# Side-chain swaps in a nanobody against a Stenotrophomonas DUF262 protein

Target, a DUF262 domain-containing protein from Stenotrophomonas (possibly a single domain of it): MSTAAASVPLTNTEAEAIVRPLSTWAYSVDISWAHLARALKNYAADYGLNLDPDYQRGRVWTQQQQVHYLENVFRGLVPAETMVIQWACPHWDDHLYAGELPREMQILDGLQRLTTALRYLDGELRPFGRYVDDFKGTQYDVSVRSRWRFRFGIHAFQTREALLSHYLDLNTGGTPHSEAEIARVRSLLEGAQGRA

Starting binder, a nanobody (VHH): QVQLVESGGGSVQPGESLRLSCQASGRLSDFKTVAWYRQAPGKQRELVARILWFGAKEYGDSAWGRFTISRDNTRNTVYLQMTSLNVEDTAVYYCNGFGVEDGPYLKTLHYWGRGTQVTVSS

The predicted pose of the binder on its target:
Amino acid sequence: MSTAAASVPLTNTEAEAIVRPLSTWAYSVDISWAHLARALKNYAADYGLNLDPDYQRGRVWTQQQQVHYLENVFRGLVPAETMVIQWACPHWDDHLYAGELPREMQILDGLQRLTTALRYLDGELRPFGRYVDDFKGTQYDVSVRSRWRFRFGIHAFQTREALLSHYLDLNTGGTPHSEAEIARVRSLLEGAQGRA
Amino acid sequence: QVQLVESGGGSVQPGESLRLSCQASGRLSDFKTVAWYRQAPGKQRELVARILWFGAKEYGDSAWGRFTISRDNTRNTVYLQMTSLNVEDTAVYYCNGFGVEDGPYLKTLHYWGRGTQVTVSS
Repeated sequence: MSTAAASVPLTNTEAEAIVRPLSTWAYSVDISWAHLARALKNYAADYGLNLDPDYQRGRVWTQQQQVHYLENVFRGLVPAETMVIQWACPHWDDHLYAGELPREMQILDGLQRLTTALRYLDGELRPFGRYVDDFKGTQYDVSVRSRWRFRFGIHAFQTREALLSHYLDLNTGGTPHSEAEIARVRSLLEGAQGRA
Repeated sequence: QVQLVESGGGSVQPGESLRLSCQASGRLSDFKTVAWYRQAPGKQRELVARILWFGAKEYGDSAWGRFTISRDNTRNTVYLQMTSLNVEDTAVYYCNGFGVEDGPYLKTLHYWGRGTQVTVSS
């Protein structure tokens, strides 16, 4: 019947509880590929850096897949909004943080994109059969900031539960992982919730 | 010049474990990437595992879930811990370092060890 109806409007708090939006990052910055290694060294010195957190055990790209990704970036086939690297850093906004997470920036998303870029910049990968230095002085030089950048999004999660929940939501909503890897991370989350 | 020396190979039975070591004669931090590859008779050389200069680790399909690469900066050594070995893991295992030589002419350098034999047989 009605309206049962004369339904009561939701509060913002009630709506958020239903929607369960992903948290937004606390900070973001665009990092050109020309400055990528320096930026990572600075973050490692200032915050610590972990590119091998225990929830990152997914399958890696083959070298052929890495080269193909690079060729697609050069050709403009990789949407700019997908060139994002996400991080978790519990002490980003809390310099006195002393909770359960290690004091370090941990990669949440984009590890394969990041390592592919680093290998190319170091001269290890050869998109189109060419090294990074072969493109110096052309419009495809990685110093051209408008063409080659990642956005780093940094989350300030302070509990392992919040971090792992976000990781799972991110990876079940968009980025494919194997069923076994999702199950493994769910087990880690159950442990953080105090049930393992 | 930096040299890479593998050790720890040998003969084992299926289901057993081995730990391979790759020791650098120079500074291991001079390499952007250190990796283990393997080559079985009649097969192409394939990636087993890789560790990058920020600690990122990558594993080939044959190693995923069974092998672990790690780095000990104080011993200047990269390890490959292999568990649950089977006959298909029989191969020569090679350590590879990738770095950029500092000097008047920059160039891409791969350094290869001589390899260490791993044999898994019943």

The site on the target includes a helix bearing Ala37, Leu40 and Lys41, a loop stretch from Leu49 to Val60, and a helix running through Thr115, Leu118 and Arg119 to Asp122. Beyond these lie Gly123, Glu124, Asp133 and Lys136. Residues are numbered sequentially along each chain, without an antibody numbering scheme.

All structures and binding effects here are computed rather than measured. Each variant is made from, and compared with, the best design up to that point, called the reference.

## The CDR2 edge and CDR3

The first variant is K57N/F98K. In the starting binder, Lys57 of CDR2 forms a salt bridge with target Asp52, and Phe98 of CDR3 lies against target Asp122, Gly123 and Glu124. The predicted affinity conferred by K57N/F98K trails far behind that of the reference, which stays in place.

The variant cannot be placed on the target with confidence, so its contacts are unknown. Asparagine lacks the charge for a salt bridge, and lysine lacks the flat face of a ring. Either loss could be responsible.

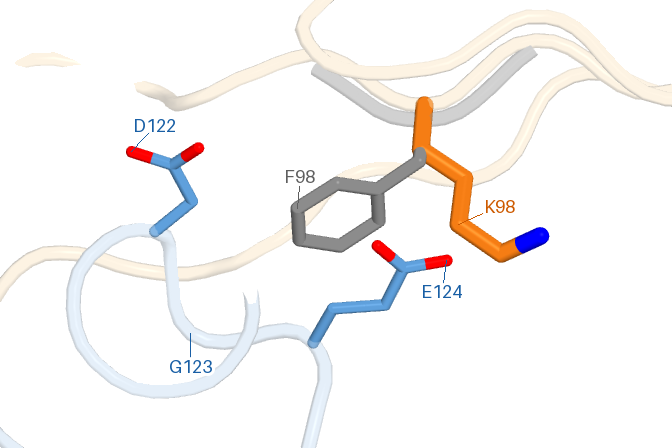
F98K, with the variant laid onto the earlier design's pose, shows the old side chain in gray, the new one in orange and target Asp122, Gly123 and Glu124 in blue. Throughout, dashed lines are the polar contacts of just the one model drawn; the text follows the consensus of the predictions, so the two can differ.

A56L enlarges a CDR2 alanine that rests on target Leu51. Bearing this swap, the binder is predicted to bind much less strongly, and Ala56 is kept. No reliable pose emerges. Leucine would suit a hydrophobic neighbor chemically, so the likely problem is size: there may be room for little more than a methyl group.

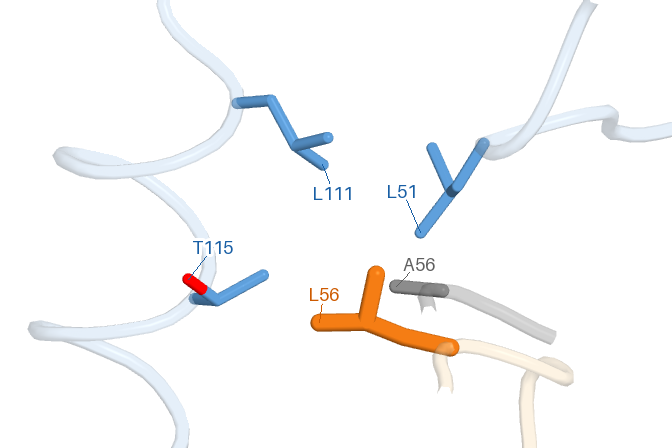
A56L is shown with target Leu51, Leu111 and Thr115.

P104E replaces a CDR3 proline that has no stable contact with the target. There is reason to expect that it makes binding stronger, and the variant becomes the reference. Glu104 makes no lasting contact either, so contacts do not explain the gain. Removing proline's ring frees the backbone and may let the loop settle differently.

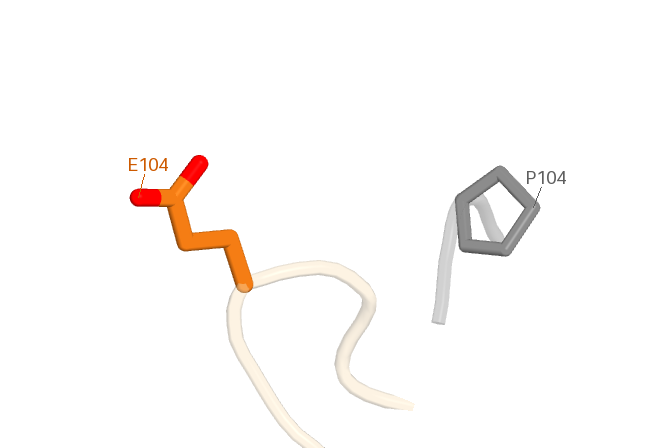
P104E is shown with the old binder laid onto the new pose and no target residue near enough to draw.

A56L is next tried on the Glu104 background, again replacing the alanine beside target Leu51. Predicted binding after the swap is far weaker, and it is discarded. Once more the model finds no trustworthy pose. The same result on both backgrounds supports the idea of a tight space at position 56.

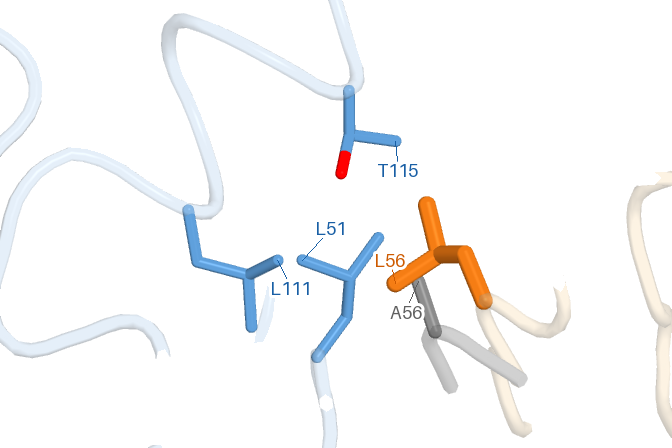
A56L is drawn alongside target Leu51, Leu111 and Thr115.

## Around target Asp122

K32R/T108K changes Lys32 in CDR1, which packs against target Asp122, and Thr108 in CDR3, which only grazes that residue. As a result of the pair, predicted affinity increases, and both swaps enter the reference.

Arg32 still packs against Asp122, while Lys108 brushes target Asp122 and Asp133. Binder Phe98 loses its contact with Asp122. Added positive charge plausibly suits this acidic patch, and arginine's flat guanidinium group is a good partner for a carboxylate. Neither swap is tested alone, so the credit cannot be divided.

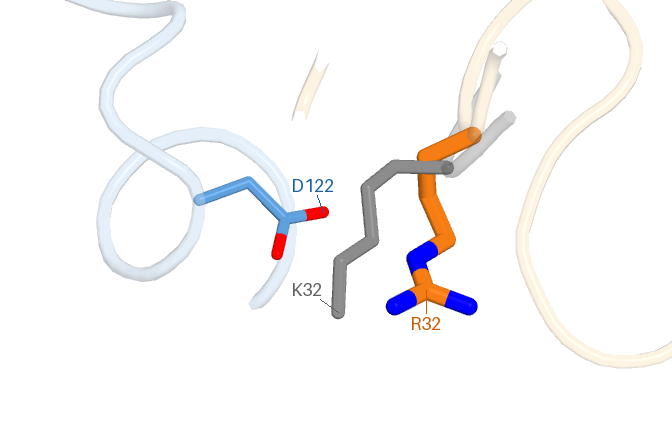
K32R is shown next to target Asp122.

L109F alters a CDR3 leucine with no consistent target contact. The computed affinity conferred by L109F exceeds that of the reference, and the swap is carried forward.

Phe109 also makes no steady contact, but the interface adjusts elsewhere. Binder Leu52 now packs on target Thr115, Phe98 regains target Asp122, and Glu104 gains a backbone hydrogen bond to target Lys136. Binder Thr33 gives up packing on target Glu124, and Trp53 on target Leu118 and Asp122. The larger ring may act indirectly, by bracing CDR3 in a useful shape.

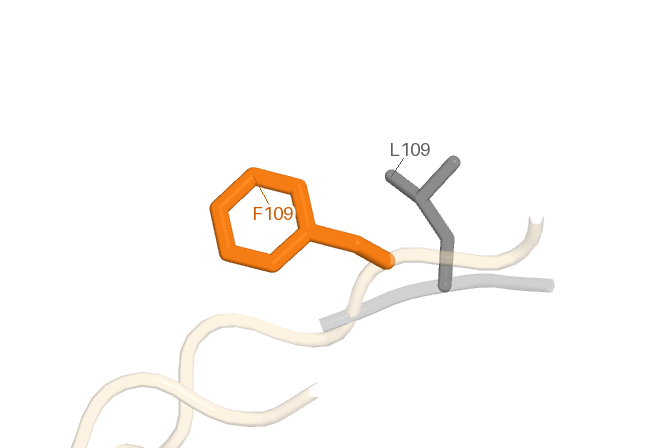
L109F is shown with the old binder laid onto the new pose and no target residue within drawing range.

V100G removes a CDR3 side chain that packs against target Asp122. With this swap, the binder is expected to bind far less strongly, so Val100 stays.

Gly100 hardly reaches Asp122. Binder Thr33 loses its hydrogen bond to target Glu124, Glu104 its bond to target Lys136, and Tyr105 its packing on target Asp133, although Phe54 picks up target Ala44. Valine's branched side chain restricts the backbone, whereas glycine is very flexible, so the swap probably loosens the loop as well as removing a contact.

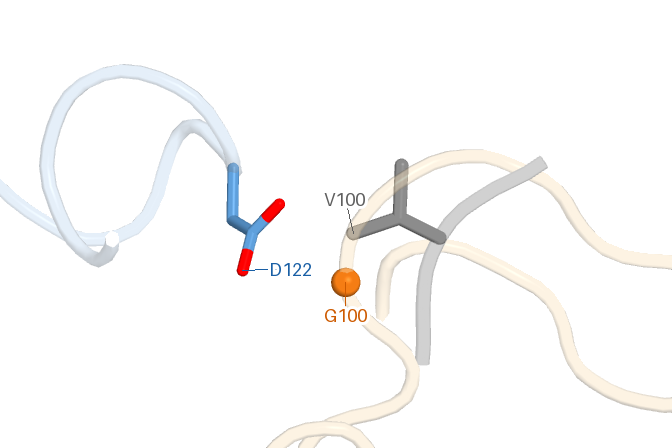
V100G is shown beside target Asp122.

## CDR1 and the contacts near target Thr115 and Glu124

L28I exchanges a CDR1 leucine that has no regular contact with the target for its isomer. The model suggests that this makes binding neither appreciably stronger nor weaker, and the reference keeps Leu28. Ile28 likewise makes no steady contact. A change of branching at the same size appears to matter little here.

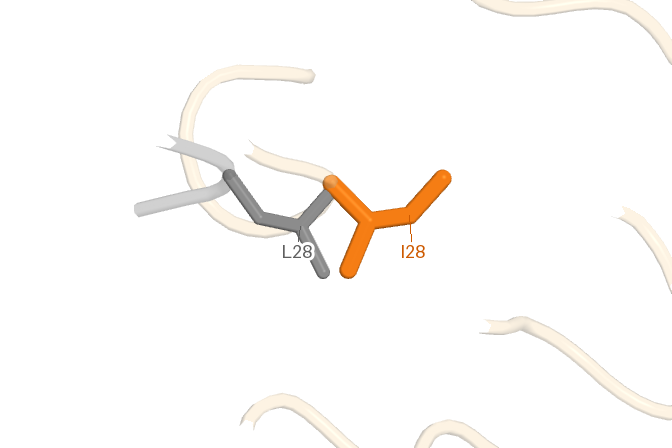
L28I is shown without target residues, as none is close enough.

L52I/F98T changes Leu52 in CDR2, which packs on target Thr115, and Phe98, which covers target Asp122 and Glu124. Computed binding after these swaps is much weaker, and neither is adopted.

Ile52 still meets Thr115 and Thr98 hydrogen-bonds to Glu124, but the pose shifts. Binder Phe54 gains a backbone-to-backbone hydrogen bond with target Leu51, and Lys108 packs on target Asp122. Meanwhile, Phe54 leaves target Lys41, Val100 leaves Asp122, and Glu104 loses its bond to target Lys136. A small polar residue may be a poor substitute for the broad ring at position 98, though isoleucine's different branching could equally disturb CDR2.

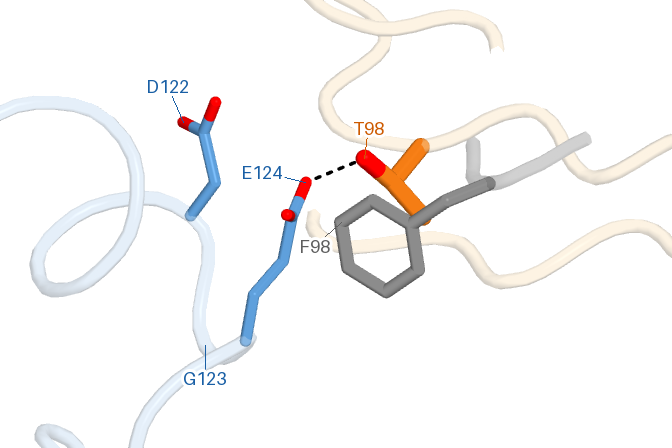
F98T is shown with target Asp122, Gly123 and Glu124.

V34M lengthens a CDR1 valine that makes no sustained target contact. As a result of V34M, modelled affinity decreases sharply, and Val34 is retained.

Met34 has no steady contact either, yet binder Tyr105 and Leu106 both stop packing on target Asp133, and Leu106 loses its backbone hydrogen bond to that residue. This position usually faces the nanobody core, so a longer side chain may disturb the packing that supports CDR3.

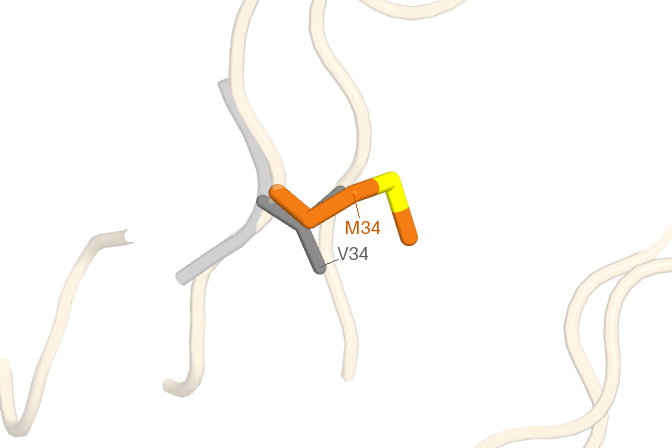
V34M is shown with no target residue close enough to appear.

D102E extends a CDR3 aspartate that has no stable partner on the target. The predicted affinity conferred by D102E roughly equals that of the reference, which is left unchanged. Glu102 finds no lasting partner either, and the same charge on a slightly longer side chain seems to make little difference.

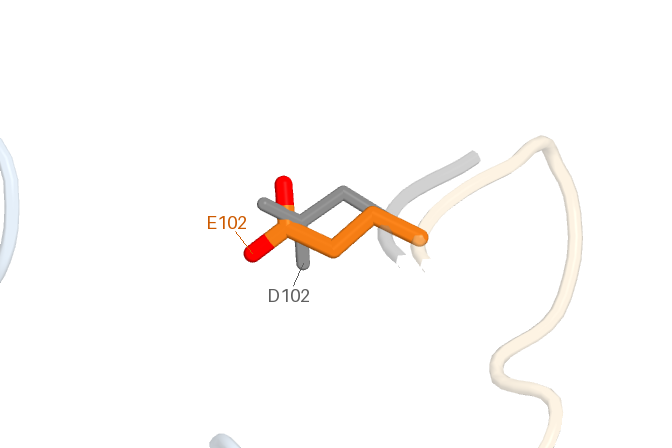
D102E is shown on its own, with no target residue near enough to draw.

L52F/H110Y replaces Leu52, in contact with target Thr115, and His110, a CDR3 residue with no steady target contact. Bearing both swaps, the binder is predicted to bind with about the same strength, and the reference stands.

Phe52 reaches target Arg119 as well as Thr115, and Tyr110 skims target Glu124. However, binder Arg50 no longer packs on Arg119, and Thr33 loses its hydrogen bond to Glu124. The gains and losses may cancel, though the separate effects of the swaps are unknown.

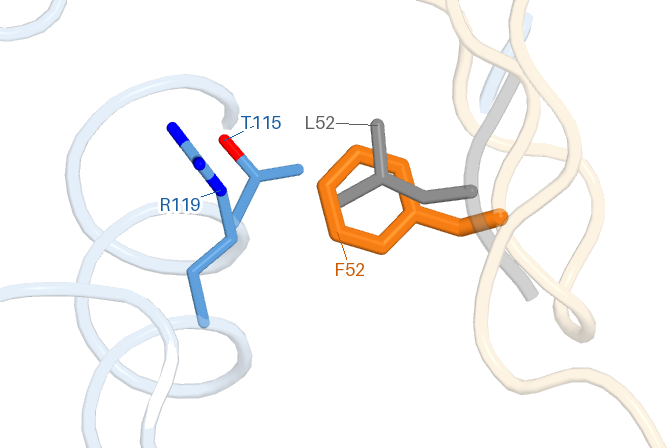
L52F is shown with target Thr115 and Arg119.

## CDR3 at target Asp133 and Lys136

Y105F takes the hydroxyl off a CDR3 tyrosine that packs against target Asp133 and Lys136. There is reason to expect that this makes binding much weaker, and Tyr105 stays.

Phe105 holds no steady contact. Binder Glu104 and Leu106 lose their backbone hydrogen bonds to target Lys136 and Asp133, respectively, and Leu106 comes away from target Asp122. The hydroxyl may help seat the ring on this charged surface, although no hydrogen bond from it to the target is seen.

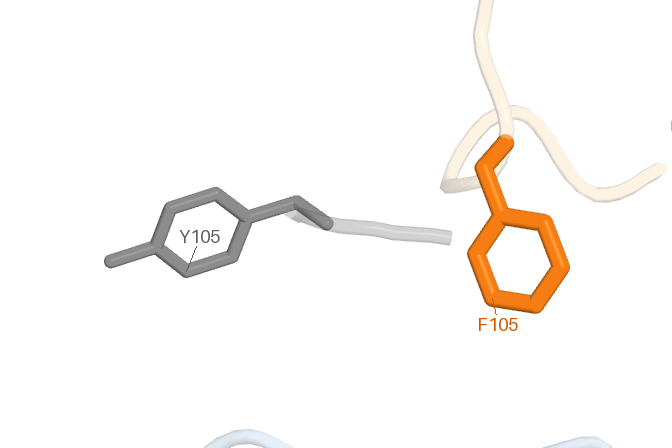
Y105F is shown with the old binder laid onto the new pose and no target residue close enough to include.

Y105R puts a positive charge in place of the same tyrosine against target Asp133 and Lys136. Modelled binding after Y105R is far weaker, and the swap is dropped.

Arg105 packs on Asp133 and forms a salt bridge with it, but does not keep the Lys136 contact. The backbone hydrogen bonds of binder Glu104 and Leu106 again disappear, as does Leu52's packing on target Thr115. Binder Trp53 and Phe54 gain target Leu118 and Ala44, respectively. The salt bridge apparently cannot make up for a loop that sits less well.

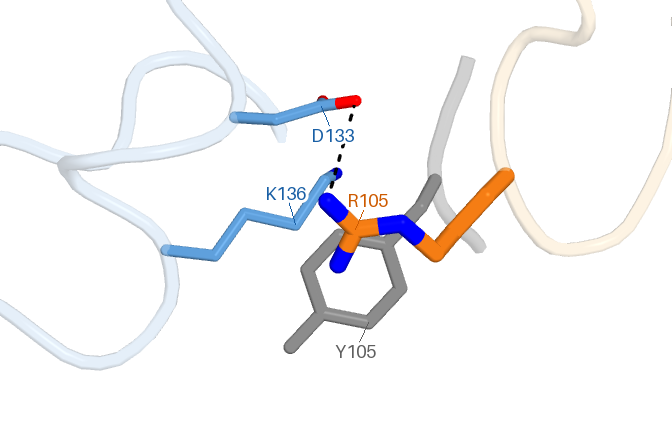
Y105R is shown with target Asp133 and Lys136.

L106Y enlarges the neighboring leucine, which packs on target Asp122 and Asp133 and makes a backbone hydrogen bond to the latter. As a result of this swap, predicted affinity falls steeply, so Leu106 remains.

Tyr106 keeps no stable contact. Binder Glu104 and Tyr105 lose their hold on target Lys136, and Lys108 parts from target Gly123. The long, rigid ring probably does not fit where leucine does, and displaces the surrounding loop.

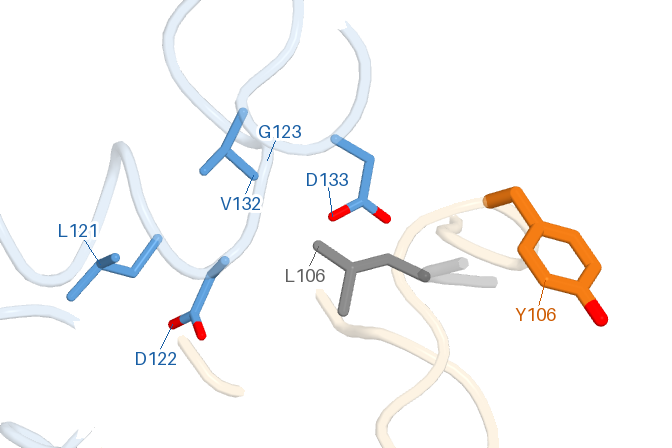
L106Y is shown among target Leu121, Asp122, Gly123, Val132 and Asp133.

Y105L puts an aliphatic side chain in place of the tyrosine lying on target Asp133 and Lys136. The computed affinity conferred by Y105L trails that of the reference, and the tyrosine is kept.

Leu105 makes no steady contact. The backbone hydrogen bonds of binder Glu104 and Leu106 are lost, along with Leu106's packing on target Asp122, while Thr33 regains packing on target Glu124. All the replacements at position 105 disrupt those backbone bonds, suggesting that tyrosine's ring and polar tip together position the loop. The contacts do not explain why leucine costs less than phenylalanine or arginine.

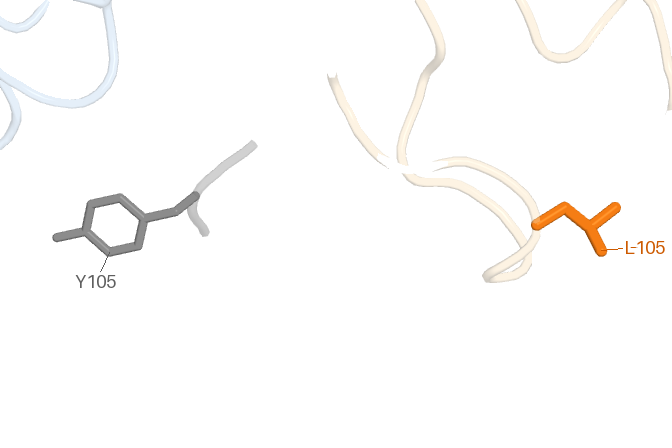
Y105L is shown with the old binder laid onto the new pose and no target residue in range.

## CDR2 at target Leu40 and Leu118

F54A removes a CDR2 ring that packs against target Leu40, Lys41 and Leu118. Bearing F54A, the binder is predicted to bind less strongly, and the swap is not taken up. Ala54 makes only glancing contact with target Leu51. A methyl group probably leaves uncovered the hydrophobic surface formed by the leucines and the carbon chain of the lysine.

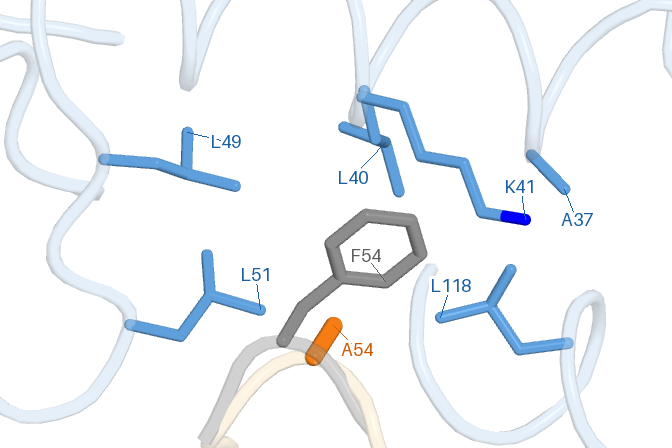
F54A is shown with target Ala37, Leu40, Lys41, Leu49, Leu51 and Leu118.

## The resulting interface

The best design carries K32R/P104E/T108K/L109F and is predicted to bind far more strongly than the starting nanobody. Its interface is modelled with moderate confidence.

Its sequence: QVQLVESGGGSVQPGESLRLSCQASGRLSDFRTVAWYRQAPGKQRELVARILWFGAKEYGDSAWGRFTISRDNTRNTVYLQMTSLNVEDTAVYYCNGFGVEDGEYLKKFHYWGRGTQVTVSS

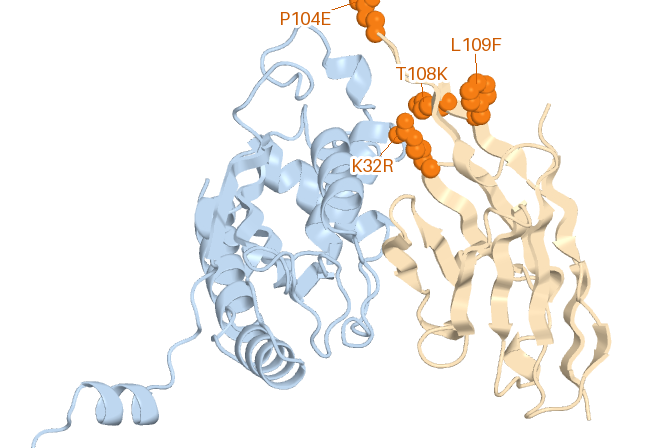
The whole final complex is shown with the target in pale blue, the binder in pale orange and the side chains that differ from the start as orange spheres.

## What the predictions favor

In CDR2, the predictions favor a large hydrophobic side chain at position 54, against target Leu40, Lys41 and Leu118, and a small one at position 56, beside target Leu51. Binder Trp53 packs on target Ala37 and Lys41, and Leu52 on target Thr115. Polar contacts flank these: binder Lys57 pairs with target Asp52, Glu58 with Thr115, and framework Asp61 and Trp64 with Arg59 and the Arg57 backbone, respectively. None of these flanking residues is tested alone.

Around target Asp122 and Glu124, the favored design combines basic residues with close packing. Binder Arg32 forms a salt bridge with Asp122 in the final model, Lys108 rests on target Gly123, Thr33 hydrogen-bonds to Glu124, and Phe98 and Val100 lie against the patch. At target Asp133 and Lys136, the predictions favor tyrosine at binder position 105 and leucine at 106, with the nearby backbone hydrogen bonds intact. Glu104 and Phe109 appear to help indirectly, through the shape of CDR3.

The predictions argue against leucine at 56, alanine at 54, glycine at 100, methionine at 34, tyrosine at 106, and any of the tested replacements for Tyr105. Both paired swaps that remove Phe98 also fare poorly, though its own share is unresolved. A new salt bridge or hydrogen bond is unlikely to raise predicted affinity if it comes at the cost of CDR3's fit against the target.